Student: The target is an IS110 family transposase from Actinomycetes.

Target sequence: MSETAVTTQVVVLGVDTHQQTHHAAIAATDGRPLADREFPTTTAGYTQLWQWACGFGRVEDAAVESSASYGAGLTRMLTAEGVRVIEVNTPDLPRRYAHGKTDQ

Starting binder: QELILLSKLSRRARAWFFAATYVIYQAAKEKGKVDLEDIFKKAREFLKNELGFSDETIERMAYDIEKNMKEKLEEEEEEQ

A model of the two together, with the target as the first chain:
Amino acid sequence: MSETAVTTQVVVLGVDTHQQTHHAAIAATDGRPLADREFPTTTAGYTQLWQWACGFGRVEDAAVESSASYGAGLTRMLTAEGVRVIEVNTPDLPRRYAHGKTDQ
Amino acid sequence: QELILLSKLSRRARAWFFAATYVIYQAAKEKGKVDLEDIFKKAREFLKNELGFSDETIERMAYDIEKNMKEKLEEEEEEQ
């Protein structure tokens, strides 16, 4: 090829999910932190998150929290876009601290 | 209110931890030597040094997440 393809930055997406909002962080594959932003847990929010992330480069991989299934909608959309998604199940930290120290 | 604030900080830390851990993991995988505990250590250091999270926030966030991520990443290794 007479032109080297423009190097599109490859990025990795990390998402903490919750009932009302998702918090997304995006890093370059060389480890540079690029940005983080919060989006609503809605179909429109997933689209906004995706468009925001694509502004930094090609999203090839994502690690998405799946506690209480809040991340299922985002995971479905990312998979449809061709992203390799690893789902991470984490404890509900606010519930753990509110209940684990006192019986309710 | 402290528990709610710590939860919010922990949630932001989790997002960055997921991203950082996966980036470090992919680099280690390309080199053919994956040490998940070393990867998690580097991800914690990244949160502290590059993003300024406190040790308390990192410790609270990391214990349960690292356990779960280790399980998921080991599943990815077996697919290869």

Tutor: Every structure and outcome here is computed, and none has been confirmed by experiment.

Student: The first step changes the binder's arginine 11 to aspartate, arginine 60 to lysine and asparagine 68 to leucine. What do the old residues touch?

Tutor: Arg11, on helix 2, forms a salt bridge with target Asp16. On helix 4, Arg60 meets target Tyr97 and Asn68 hydrogen-bonds to target Asn89's backbone. Predicted binding is much weaker. The binder shifts and all three contacts vanish. Reversing the charge near Asp16 may contribute.

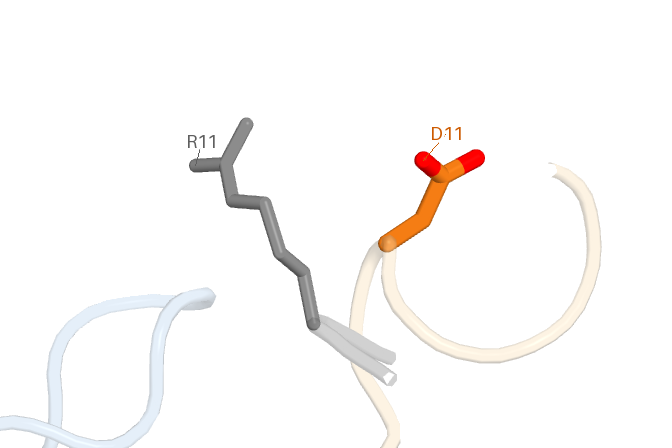
Arginine 11 to aspartate, with the old binder overlaid on the new pose; close-ups show old side chains gray, new ones orange and target residues blue, though none is near enough here. The close-ups each come from a single predicted structure, whose polar contacts are dashed; the text follows the consensus of the predictions, so the two can differ.

Student: What about arginine 11 to lysine, alanine 15 to glutamine and tyrosine 22 to alanine?

Tutor: Besides Arg11's salt bridge, these involve Ala15, against target His23, and Tyr22, against target Val12, Asp61 and Ile86. The result is a large predicted loss. The binder has no reliable placement, so contacts cannot identify the cause.

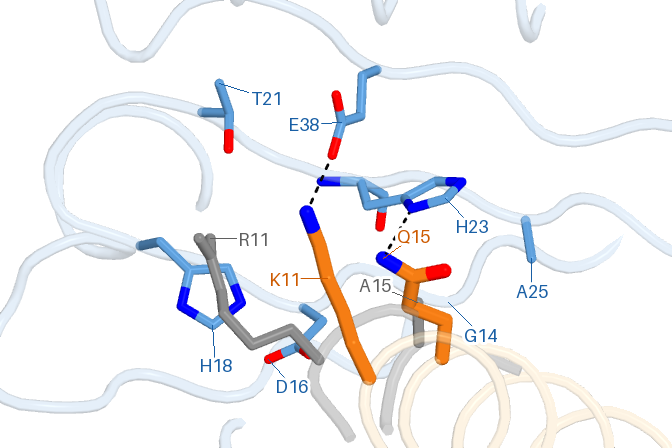
Arginine 11 to lysine and alanine 15 to glutamine, near target Asp16, His18 and His23.

Student: And alanine 15 to phenylalanine with phenylalanine 18 to tyrosine?

Tutor: Ala15 touches target His23, and Phe18 lies against target Val15, Glu65 and Val88. This comes out far behind in the prediction, again with an uncertain placement. Both side chains grow, so crowding is plausible.

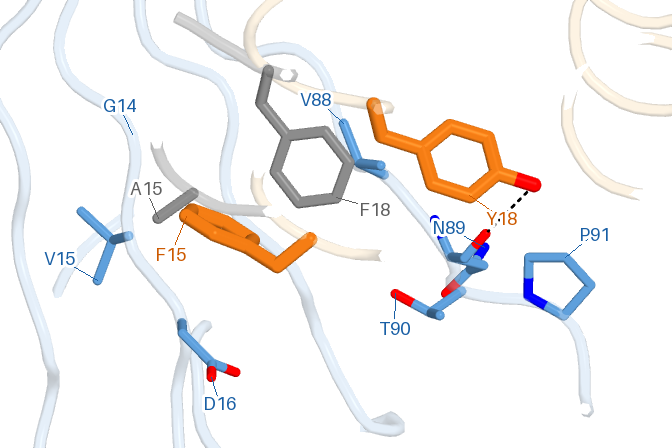
Phenylalanine 18 to tyrosine and alanine 15 to phenylalanine, near target Val15, Asp16 and Val88.

Student: Next come phenylalanine 18 to valine, valine 23 to leucine and lysine 72 to alanine.

Tutor: Alongside Phe18 on helix 2, Val23 touches target Val12 and Thr29, while Lys72, on helix 4, touches target Ile86 and Glu87. Predicted binding is stronger, and this becomes the parent sequence. Val18 meets target Gly14, Ala63 and Glu65, Leu23 keeps the same partners, and Ala72 meets target Ile86 and Val88. The binder's Tyr22 also reaches target Ala62 and Ala63. Smaller side chains may let the helices settle closer, though no change is tested alone.

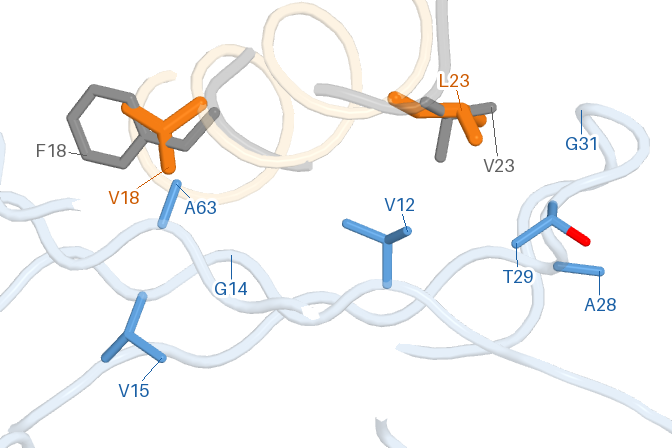
Phenylalanine 18 to valine and valine 23 to leucine, near target Val12, Gly14, Thr29 and Ala63.

Student: How about arginine 12 to tyrosine and arginine 14 to histidine?

Tutor: Both form salt bridges from helix 2, Arg12 with target Asp36 and Arg14 with target Asp16 and Glu65. The pair brings a large predicted loss and no dependable binding position. Removing two positive charges from an acidic surface is a likely reason.

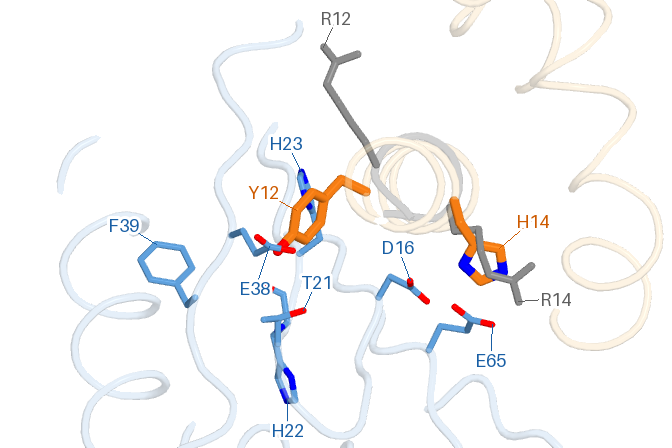
Arginine 12 to tyrosine and arginine 14 to histidine, overlaid on the earlier pose near target Asp16, His23 and Glu65.

Student: What does leucine 51 to valine do?

Tutor: Leu51, on helix 3, rests against target Pro33. Valine comes out ahead in the prediction and joins the parent sequence. It touches the same proline, so the contacts leave the gain unexplained.

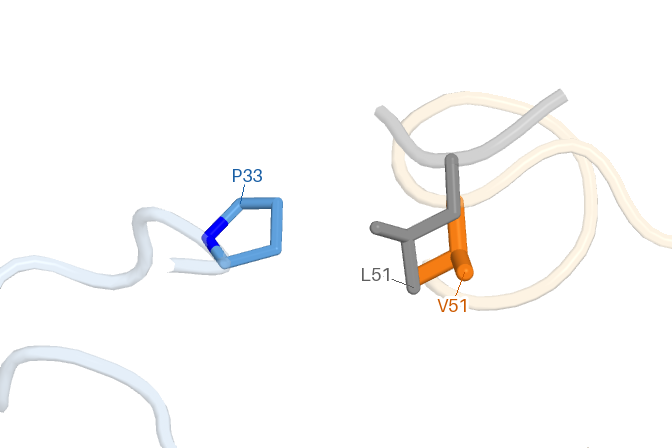
Leucine 51 to valine, beside target Pro33.

Student: And glutamine 26 to glutamate?

Tutor: Gln26, on helix 2, touches target Asp61 and hydrogen-bonds to target Arg84. Predicted binding is weaker. Glu26 only grazes Arg84, and the binder's Tyr22 loses target Ala62. Asp61 probably repels the new negative charge, whereas a neutral amide can sit beside both charged residues.

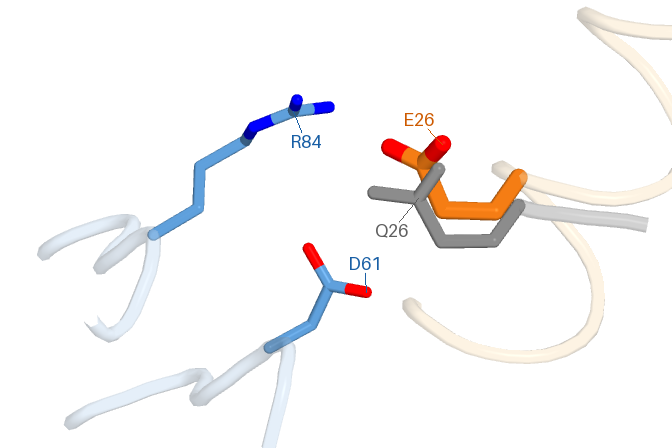
Glutamine 26 to glutamate, near target Asp61 and Arg84.

Student: Now tryptophan 16 to tyrosine, with asparagine 68 to alanine.

Tutor: Trp16, on helix 2, covers target Ala25, Ile26, Pro33 and Ala35 and hydrogen-bonds to target Asp36. Asn68 now touches target Thr90. The step is a predicted gain, and both changes enter the parent sequence. Tyr16 keeps Ala25, Pro33 and the Asp36 bond, adding a hydrogen bond to Ala35's backbone, while Ala68 still meets Thr90. The hydroxyl may suit this strand, but either change could be responsible.

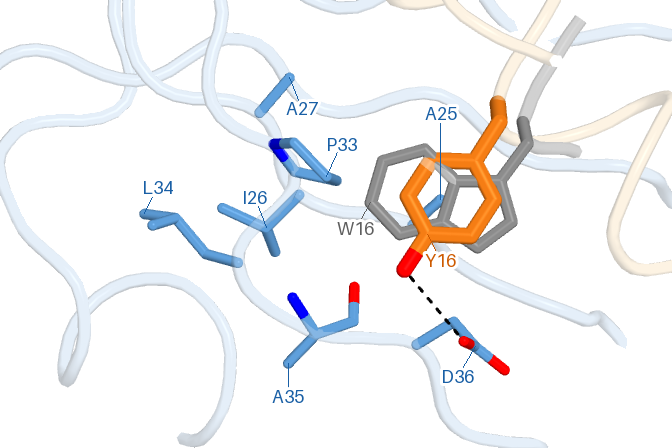
Tryptophan 16 to tyrosine, near target Ala25, Pro33, Ala35 and Asp36.

Student: What happens with arginine 11 to asparagine and valine 51 to isoleucine?

Tutor: Arg11 pairs with target Asp16 and hydrogen-bonds to target His18 and Thr21, while Val51 touches target Pro33. This comes out behind in the prediction. Ile51 keeps Pro33, and Asn11 keeps His18 but loses Asp16 and Thr21. The shorter, neutral residue at 11 seems the likelier cause.

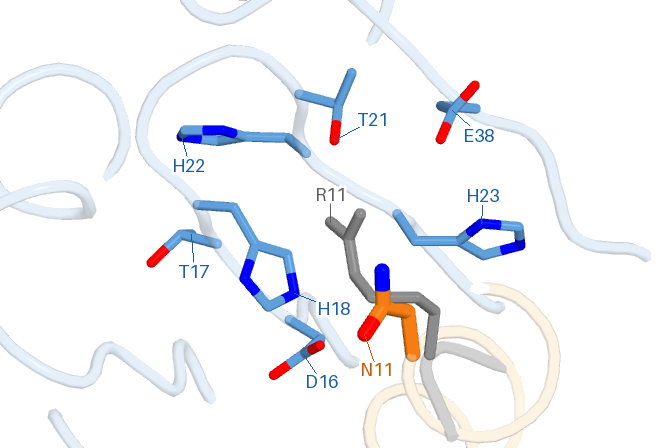
Arginine 11 to asparagine, near target Asp16, His18 and Thr21.

Student: And leucine 23 to alanine with glutamate 50 to lysine?

Tutor: Leu23 touches target Val12 and Thr29, and Glu50, on helix 3, touches target Pro33. Predicted binding is about the same, so the parent sequence stays. Both replacements keep those partners, suggesting some tolerance, unless their effects cancel.

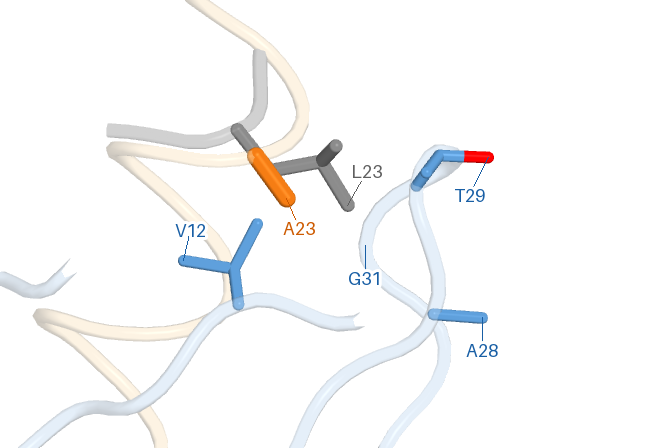
Leucine 23 to alanine, near target Val12 and Thr29.

Student: What about glutamate 50 to arginine alone?

Tutor: Glu50's partner is still target Pro33. The prediction comes out level, and the change is not kept. Arg50 retains Pro33 and adds a hydrogen bond to target Gly31's backbone, to no evident benefit. Charge seems to matter little here.

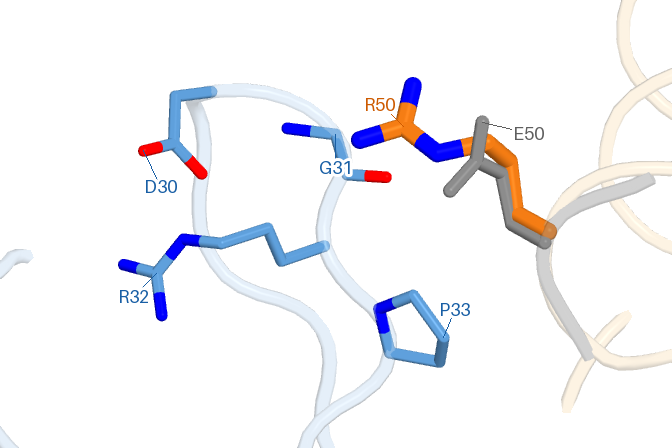
Glutamate 50 to arginine, near target Gly31 and Pro33.

Student: Then alanine 19 to valine, tyrosine 22 to glutamate and phenylalanine 46 to asparagine?

Tutor: Ala19 lightly brushes the target strands around Gly14 and Ala25. Tyr22 covers target Asp61, Ala62, Ala63 and Ile86, and Phe46, on helix 3, covers target Gly31 and Pro33. Predicted binding is far weaker. Val19 packs more fully, Asn46 hydrogen-bonds to Gly31's backbone, and Glu22 pairs with target Arg84 but sits near the like-charged Asp61. The binder's Gln26 also loses Arg84. Repulsion and the loss of two aromatic rings probably outweigh the new contacts.

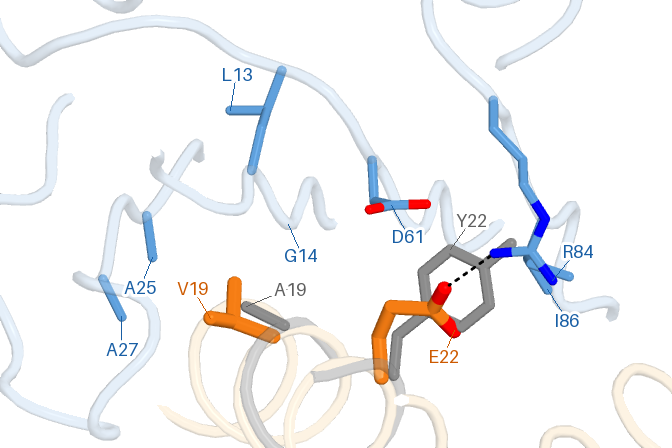
Tyrosine 22 to glutamate and alanine 19 to valine, near target Gly14, Ala25, Asp61 and Arg84.

Student: How do lysine 8 to histidine, arginine 11 to tyrosine and valine 18 to tyrosine fare?

Tutor: Lys8, on helix 1, pairs with target Glu65 and hydrogen-bonds to target Thr90 and Pro91's backbone. Arg11 pairs with target Asp16, and Val18 sits on target Gly14 and Ala63. The predicted loss is large, and the binder moves. His8 bonds to target Glu38 instead, Tyr11 keeps only target His18 and His23, and Tyr18 leaves its old partners for a patch including target Asp16 and Val88. Two lost salt bridges and extra bulk could all contribute.

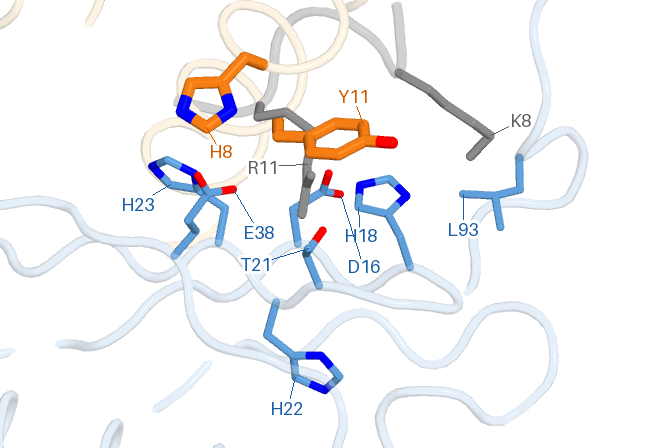
Arginine 11 to tyrosine and lysine 8 to histidine, near target Asp16, His18, His23 and Glu38.

Student: And leucine 5 to valine, leucine 23 to threonine and alanine 68 to serine?

Tutor: Leu5, on helix 1, touches target Tyr97, Leu23 touches target Val12 and Thr29, and Ala68 touches target Thr90. The step falls behind in the prediction. Val5 loses Tyr97, while Thr23 adds target Gly31 and Ser68 bonds to target Asn89's backbone. Those additions may not repay the lost hydrophobic contact and the cost of burying hydroxyls.

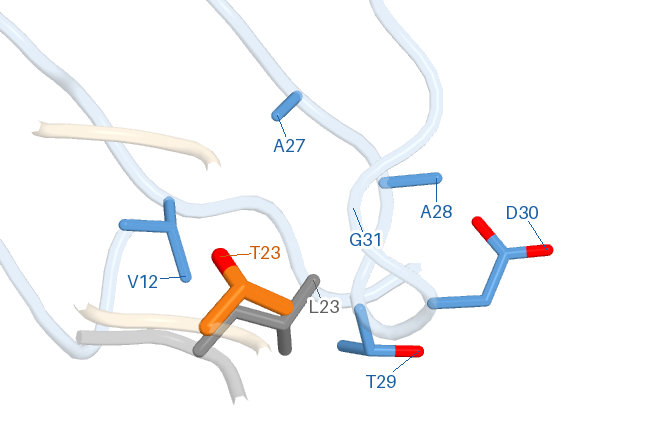
Leucine 23 to threonine, near target Val12, Thr29 and Gly31.

Student: What about valine 18 to histidine?

Tutor: Val18 lies against target Gly14 and Ala63. Predicted binding is much weaker with this single change. His18 on the binder meets target Glu65 and Val88 instead, much as phenylalanine and tyrosine do. Rings apparently fit this shallow spot less well than valine, and histidine's polarity may add to the cost.

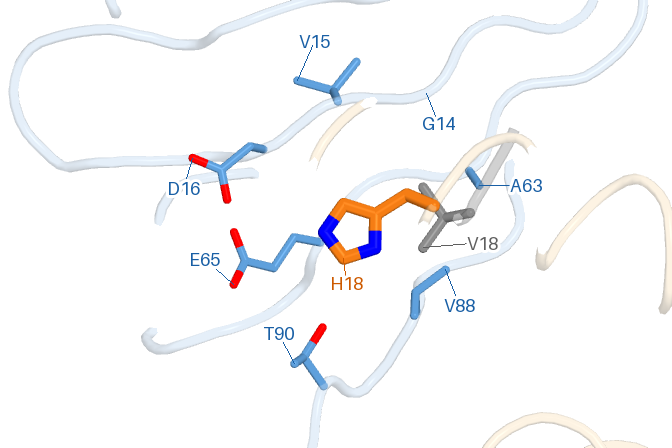
Valine 18 to histidine, near target Gly14, Ala63, Glu65 and Val88.

Student: And alanine 68 to aspartate?

Tutor: Ala68 rests on target Thr90. Aspartate gives a predicted loss, although it keeps that contact and adds a hydrogen bond to it. Stripping water from the charge may cost more than the bond returns, and aspartate also favors a helix less than alanine does.

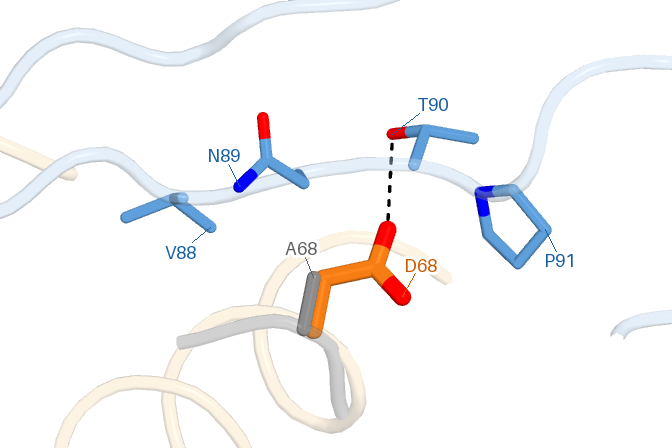
Alanine 68 to aspartate, near target Asn89 and Thr90.

Student: Which design is best overall?

Tutor: The one carrying Tyr16, Val18, Leu23, Val51, Ala68 and Ala72. Its predicted binding is much stronger than the starting binder's, and its interface is modelled with confidence.

Final binder: QELILLSKLSRRARAYFVAATYLIYQAAKEKGKVDLEDIFKKAREFLKNEVGFSDETIERMAYDIEKAMKEALEEEEEEQ

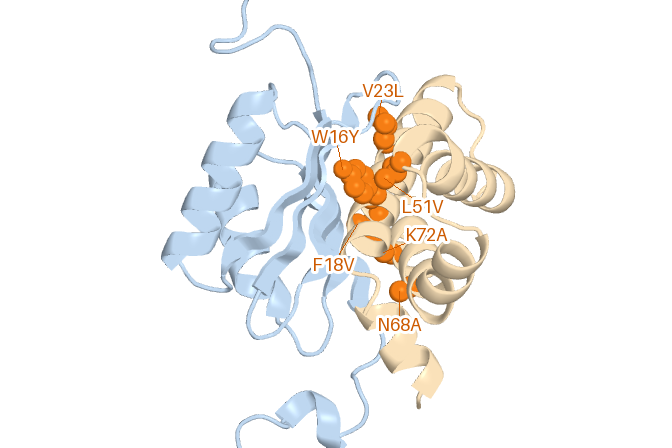
The final complex, with the target pale blue, the binder pale orange and side chains that differ from the start as orange spheres.

Student: What does this target want from a binder?

Tutor: The predictions favor an interface built around helix 2, with long positive side chains at binder positions 8, 11, 12 and 14 facing target Asp16, Asp36 and Glu65. They favor compact nonpolar residues at 15, 18, 68 and 72, tyrosines at 16 and 22, and neutral glutamine at 26. Phe46 and Val51 cover target Pro33, and Leu5 reaches target Tyr97. Much of this rests on combined changes, with the most direct evidence at 18, 26, 51 and 68. Position 50 appears tolerant, and 23 may be too.

The predictions argue against removing those positive charges, putting a ring at 18, or placing acids near target Asp61 or at binder position 68. An extra hydrogen bond is not enough by itself to bring a predicted gain.